User: What are the target and the starting design, and how do they sit together?

Target, a heme oxygenase from Acidobacteriota: MSIMQRLKEATRKQHEELEQAVDLMSETLSIEDYKSKLLKFYRFYSFIEPRLASFEWDLFGYDFPKRRKLPLLLKDLQSLDIMNEAKKLEGWEGLPDLNGSIGKAFGCLYVLEGANLGGQVISRHLKLRLGLDESNGAAFFSGYGKETATAWKEFGIILENFASEYQNDEEIISGANETFEGFARCFRETYVLDLKI

Starting minibinder: MKEKIEKVKEAFEEFVNNGSFYDDNGDDEEYETMLALALLLVEIDPDMSPSDAEMLALANDPEEVLKILNKELEKEDQ

Predicted starting complex, target first:
Amino acid sequence: MSIMQRLKEATRKQHEELEQAVDLMSETLSIEDYKSKLLKFYRFYSFIEPRLASFEWDLFGYDFPKRRKLPLLLKDLQSLDIMNEAKKLEGWEGLPDLNGSIGKAFGCLYVLEGANLGGQVISRHLKLRLGLDESNGAAFFSGYGKETATAWKEFGIILENFASEYQNDEEIISGANETFEGFARCFRETYVLDLKI
Amino acid sequence: MKEKIEKVKEAFEEFVNNGSFYDDNGDDEEYETMLALALLLVEIDPDMSPSDAEMLALANDPEEVLKILNKELEKEDQ
């Protein structure tokens, strides 16, 4: 069984739970609800992307600078005029604990790259309900746009090659599970009130 | 709904039969077909998450997608 299939099976429940907690497909989604969720994503990504940046991804054919999402989040926060609130959320620390492990870091990337799947559907919903697109608050969920399938396939090949060479499936799966737990904990611990001004 | 499912299914079958994949940098027609499929999957199945819908629409297993669409068409005939 491939590492990609093992990851899908090992993390299915956590992924479902996270999507339920994110809950951006409501017919009654408000701009305040969206801003609150976006701030929670910012908190987690501001924690994890600097830690991922410490790895030498070029050695594995992964273009980490091109695949970063934190710049898209910052663009959205500026567009929605909530940068001051976002700065109050910086400094959260939790899971995953990558501890210099490239295997756990790849597991983390599986979760982050997989999070792009669903963004096109969510982006359509944000446009319909709130009038948002990549230019005015929904750049993060627009993600790779038309390149989403290509980006996912390329990542899958990179991860399969890495796992085949390093024979470290359990470390990769551990990193993915910790990342889902980190997302869930970050969201649960983040309180965003009074965005109604 | 039956007509919408049939149109999306026909577009998807042409995409699969022609061997076109999203990895040629988003031919606009291919992208719109995959997005239309993902949106349809979310519409017809209340338990379908956005990520599962997009994963299915990537056509890694087109037979699974066609089974879902055909099953839904049978429901529309009842």

Model: The binder leans on the target with its second and third helices. On helix 3, Glu54 hydrogen-bonds to the target backbone from Gly118 to Val121, Pro50 nestles against Met25, Gly118, Val121 and Ile122, and Ser51 bonds to His15 and Glu19. On helix 2, Tyr31 bonds to the target's Gln120 and Asp28 pairs with its Lys146. All structures and binding changes here are computed, and none is confirmed by measurement.

User: Estimate how the binder mutations Pro50→Val/Ser51→Pro/Met55→Ile/Leu58→Val affect binding.

Model: They likely impair it greatly. No reliable pose emerges. Proline cannot make Ser51's hydrogen bonds to the target's His15 and Glu19, and valine and isoleucine suit helices poorly, but no single cause is isolated.

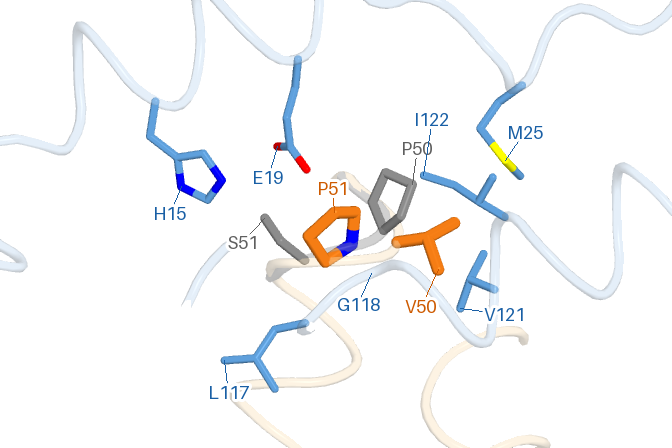
Pro50→Val/Ser51→Pro overlaid on the parent's pose near His15, Glu19 and Met25, with old side chains gray, new ones orange and target residues blue. The close-ups each come from a single predicted structure, whose polar contacts are dashed; some don't hold up in repeat predictions, and the text doesn't count them.

User: True or false: with Tyr22→Glu/Glu54→Ile, the design binds less well than the parent.

Model: True, it is predicted to bind far less well. Loop residue 22 only grazed the target. Ile54 rests on the target's Leu117 but loses the bonds to Gly118 through Val121. A carboxylate can accept hydrogen bonds from backbone amides and a hydrocarbon cannot, which probably matters here.

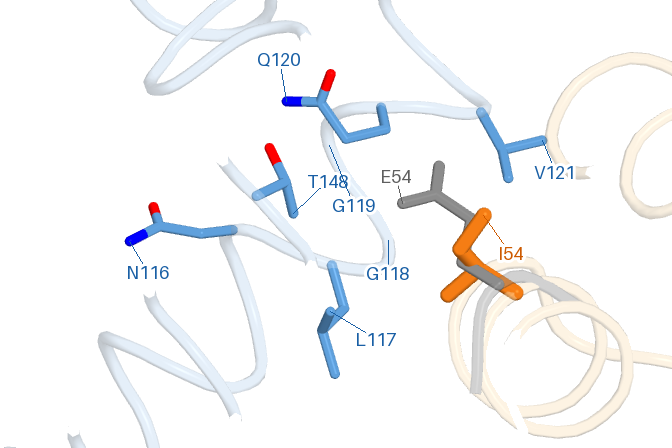
Glu54→Ile beside target residues Leu117 to Val121.

User: Does Glu54→Thr/Leu58→Tyr make a weaker binder?

Model: Yes, much weaker in the prediction. Thr54 bonds to the target backbone at Leu117 but seems too short to replace glutamate's network. Tyr58 adds the target's Thr148 to its Ala149 contact, without rescuing the design.

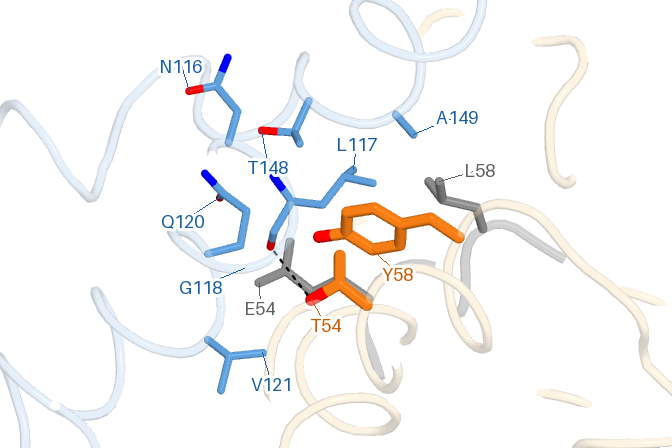
Glu54→Thr/Leu58→Tyr near the target's Leu117, Thr148 and Ala149.

User: Is Tyr31→His/Leu39→Thr favourable?

Model: No, it is computed to be unfavourable. On helix 2, His31 keeps the target's Lys146 but loses Gly145 and the bond to Gln120. The smaller, more polar Thr39 keeps Arg124 but leaves Val121. Either mutation could be responsible.

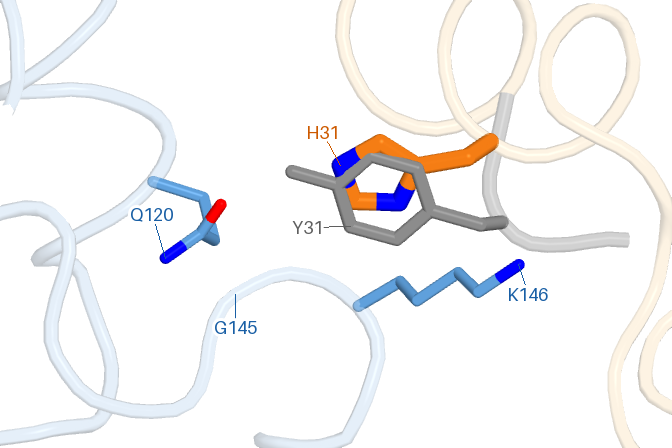
Tyr31→His near the target's Gln120, Gly145 and Lys146.

User: Is binding better after Phe21→Leu/Tyr31→Leu/Glu54→Gly/Leu58→Val, or not?

Model: It is predicted to be far worse. Val58 reaches more of the target, adding Leu117 and Trp152, but Leu31 cannot bond to Gln120, and Gly54 has no side chain to hold the backbone. Residue 21 was peripheral. The lost hydrogen bonds plausibly outweigh the added packing.

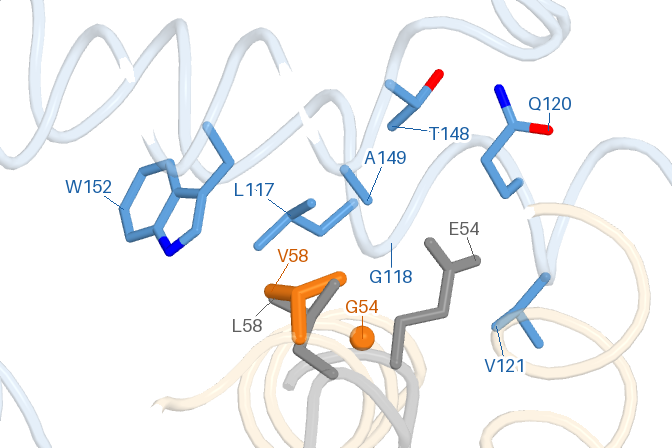
Glu54→Gly/Leu58→Val near the target's Leu117, Ala149 and Trp152.

User: Would Asn25→Asp/Ser51→Lys improve, impair or maintain binding?

Model: It likely impairs it severely, and no dependable pose is found. The binder's Asn25 hardly met the target, whereas Ser51 fitted against the target's His15, Glu19 and Leu117. Lysine may be too long for that spot, despite complementing Glu19's charge.

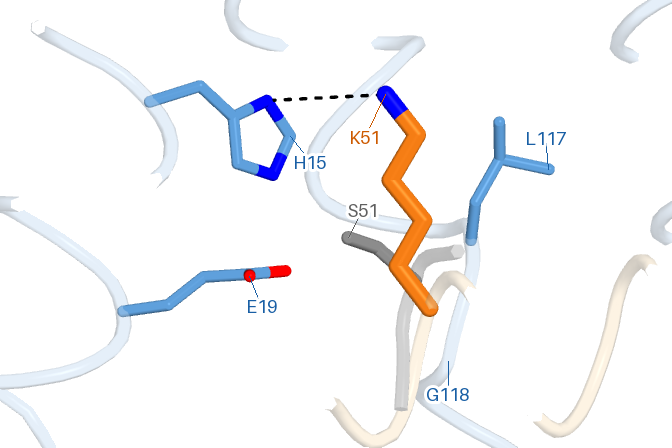
Ser51→Lys near the target's His15, Glu19 and Leu117.

User: True or false: Asp23→Asn/Glu54→Lys falls short of the parent.

Model: True, by a wide predicted margin. The complex has no trustworthy pose. Asp23 had no lasting contact, so suspicion falls on Lys54, a positive donor where the target's backbone amides would favour an acceptor.

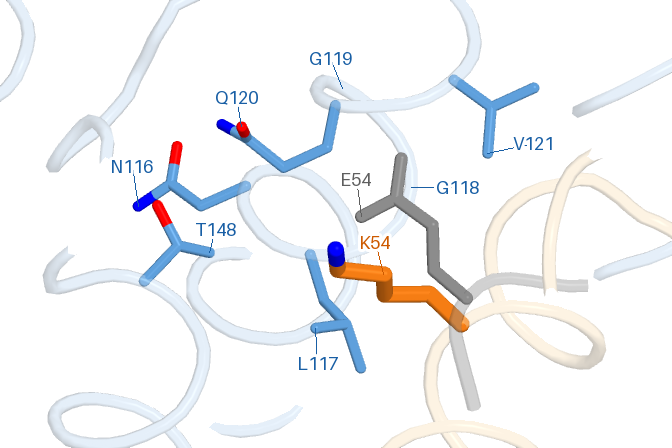
Glu54→Lys beside target residues Gly118 to Val121.

User: Does Gly26→Pro/Leu35→Val/Leu58→Phe/Ala59→Leu weaken the binder?

Model: No, it is predicted to be stronger, and it becomes the parent. Leu59 on helix 3 reaches the target's Ala149, Trp152 and Lys153, where alanine made no lasting contact. Phe58 trades Ala149 for Gln120 and Thr148, Val35 shifts from Gln120 to Arg124, and Pro26 stays marginal. The binder's Asp24 also engages the target's Thr150 and Lys153. Fuller hydrophobic packing may explain the gain, though the mutations share the credit.

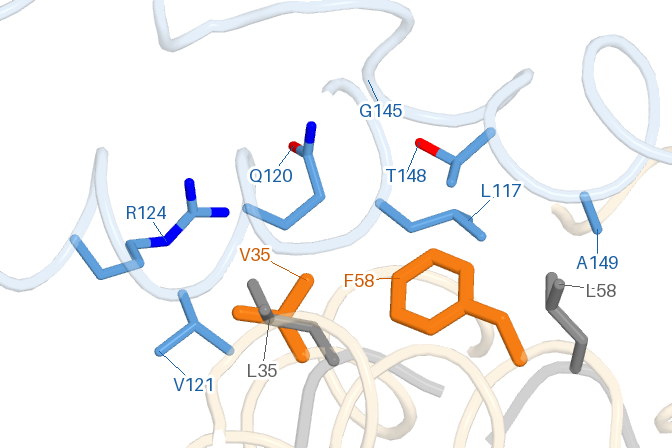
Leu58→Phe/Leu35→Val near the target's Gln120, Arg124 and Thr148.

User: Could you say whether Tyr31→Trp/Leu59→Lys is favourable?

Model: It is strongly unfavourable in the prediction. Trp31 keeps tyrosine's packing but not its bond to the target's Gln120. Lys59 drops Ala149, Trp152 and Lys153, perhaps because its charge suits neither a nonpolar patch nor a neighbouring lysine.

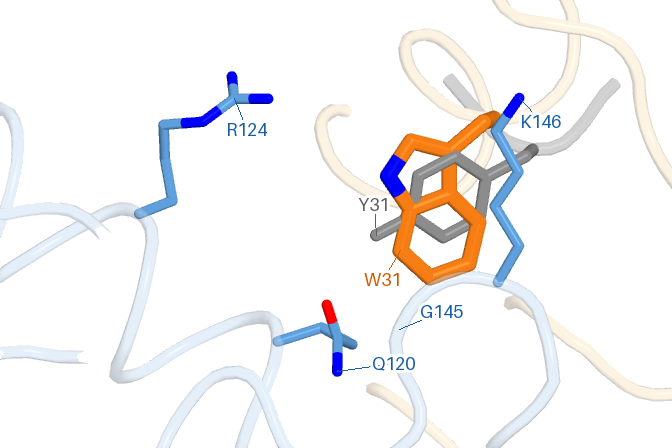
Tyr31→Trp near the target's Gln120, Gly145 and Lys146.

User: Is binding better after Glu32→Asp/Pro50→Trp?

Model: No, it is modelled as much worse. Asp32 preserves the parent's salt bridge to the target's Arg124. Trp50 gains a backbone bond to Glu19 but loses Gly118 and Ile122, and the binder's Ser49 lets go of Glu19. The hollow that holds proline seems too small for tryptophan.

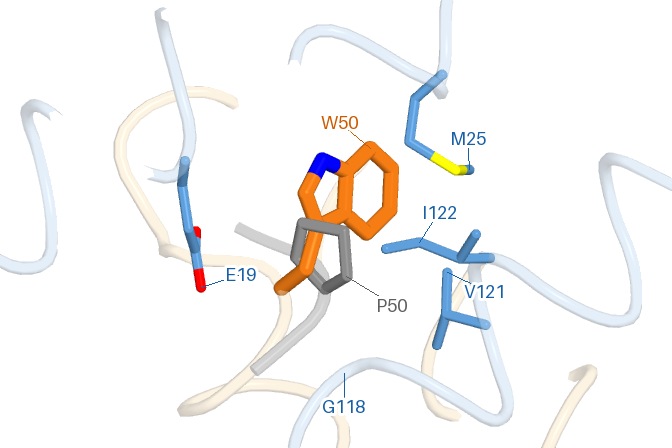
Pro50→Trp near the target's Met25, Gly118, Val121 and Ile122.

User: Estimate the effect of Asp24→Ser/Glu32→Lys/Ser49→Gly/Ser51→Asp.

Model: They likely impair binding greatly, leaving no credible pose. Ser24 cannot form the salt bridge to the target's Lys153, and Gly49 lacks the hydroxyl for Glu19. Lys32 and Asp51 would face like charges at the target's Arg124 and Glu19. Any of these could contribute.

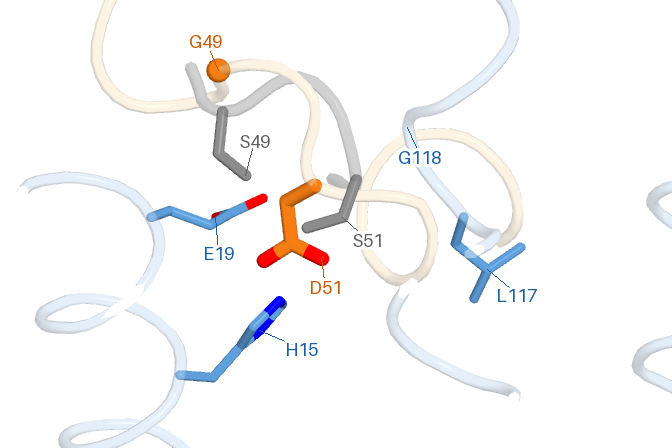
Ser51→Asp/Ser49→Gly overlaid on the parent's pose near the target's His15 and Glu19.

User: True or false: with Thr33→Ile/Leu39→Val, the design no longer matches the parent's binding.

Model: False, it is predicted to bind better, and both mutations carry forward. On helix 2, residue 33 stays off the target, while Val39 keeps Arg124 and loses Val121. The binder's Phe58 picks up Ala149. These contacts do not clearly explain the gain.

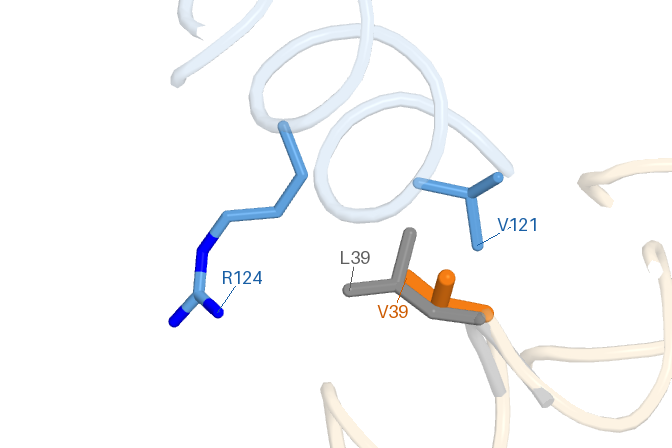
Leu39→Val near the target's Val121 and Arg124.

User: Does Val39→Ser/Val42→Glu/Glu54→Asp/Leu59→Glu give a weaker binder?

Model: Yes, far weaker by prediction. No pose is reliable. Asp54 keeps the charge but may not reach the target's backbone. The other mutations put polar groups where hydrophobic ones met the target's Arg124, brushed Met25 and covered Trp152, so the blame cannot be divided.

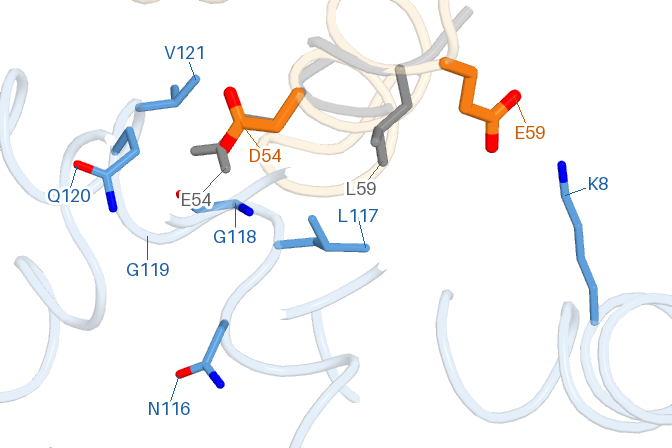
Glu54→Asp/Leu59→Glu overlaid on the parent's pose near target residues Leu117 to Val121.

User: Is Ile33→Thr/Val35→Leu/Val39→Leu/Phe58→Leu a favourable change?

Model: No, it is computed to be very unfavourable. All restore starting residues. Thr33 stays off the target and Leu39 regains Val121, but Leu35 loses Arg124, and Leu58 only brushes Ala149 where phenylalanine covered Gln120, Thr148 and Ala149. This suggests Leu59 is not enough without the accompanying mutations.

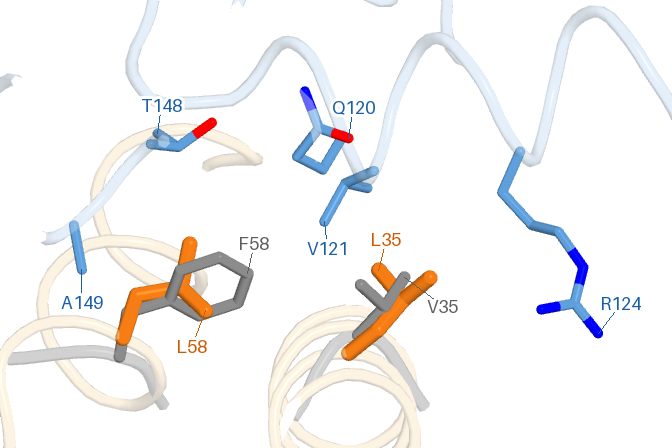
Val35→Leu/Phe58→Leu near the target's Gln120, Arg124, Thr148 and Ala149.

User: Is binding better after Asp27→Val/Ala38→Gly/Met55→Lys/Leu59→Val, or not?

Model: It is expected to be far worse. Residues 27 and 38 remain marginal, though glycine may loosen helix 2. Lys55 just skims the target's Leu117, and Val59 loses Trp152 and Lys153, apparently too short. The binder's Phe58 also leaves Thr148 and Ala149.

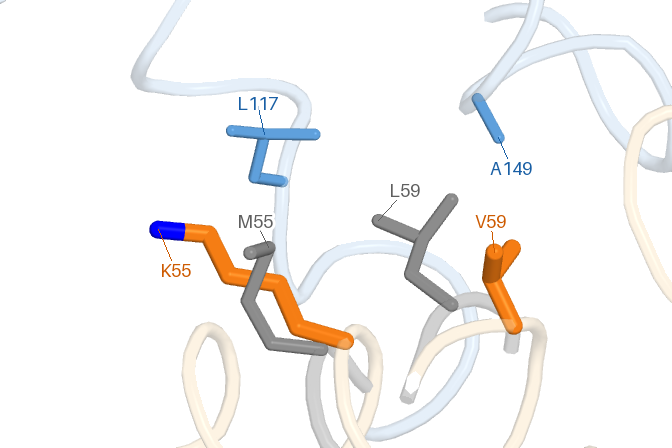
Leu59→Val/Met55→Lys near the target's Leu117 and Ala149, with the parent overlaid on the new pose.

User: Would Asn18→Ser/Tyr31→His/Ala36→Ser/Met55→Glu improve, impair or maintain binding?

Model: It likely improves it, making this the new parent. Glu55 on helix 3 swaps packing on the target's Leu117 for a salt bridge to Lys8. His31 loses Gly145 but this time keeps the bond to Gln120, so its effect may depend on its surroundings. Ser18 is off the interface and Ser36 grazes Arg124. The salt bridge is a plausible cause, though no trial isolates it.

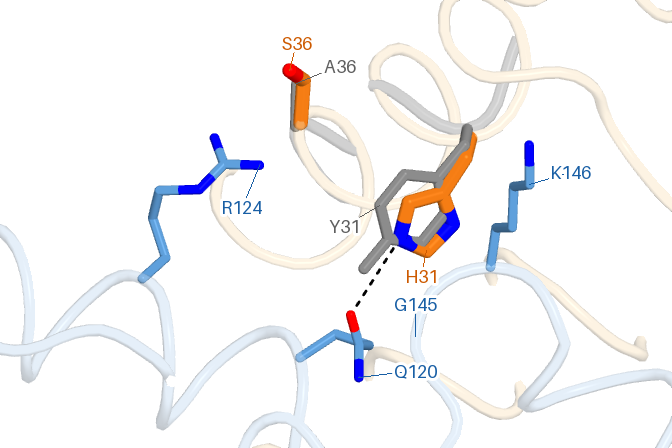
Tyr31→His/Ala36→Ser near the target's Gln120, Arg124 and Lys146.

User: Which design is best overall?

Model: That last one, which is predicted to bind far better than the start, with a confidently modelled interface.

Final sequence: MKEKIEKVKEAFEEFVNSGSFYDDNPDDEEHEIMVSLAVLLVEIDPDMSPSDAEELAFLNDPEEVLKILNKELEKEDQ

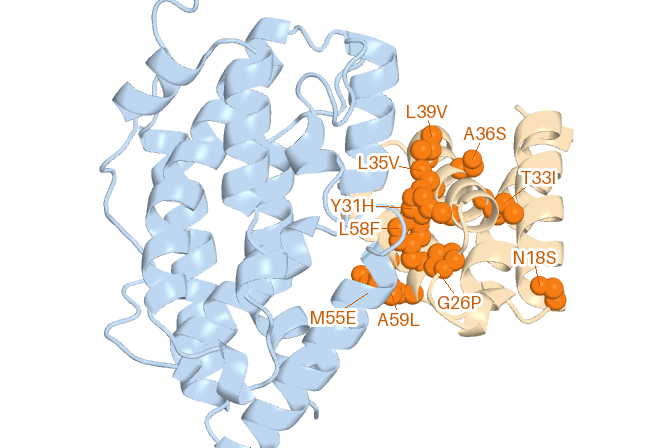
The final complex, with the target pale blue, the binder pale orange and side chains that differ from the start as orange spheres.

User: What does this target want from a binder?

Model: The predictions favour glutamate at binder position 54, bonded to the target backbone from Gly118 to Val121. Every variant replacing it fares far worse, though always alongside other mutations. Nearby they favour a compact proline at 50 and small hydroxyl side chains at 49 and 51 for the target's Glu19.

For packing, they favour phenylalanine at 58 against the target's Gln120 and Thr148, leucine at 59 against Ala149 and Trp152, and valines at 35 and 39 beside Arg124. Position 31 appears to need a hydrogen bond to Gln120. Around the rim, acidic binder residues 24, 28, 32 and 55 pair with the target's Lys153, Lys146, Arg124 and Lys8.

The predictions argue against bulk at 50 or 51, a charged or shorter residue at 59, and placing like charges across the interface.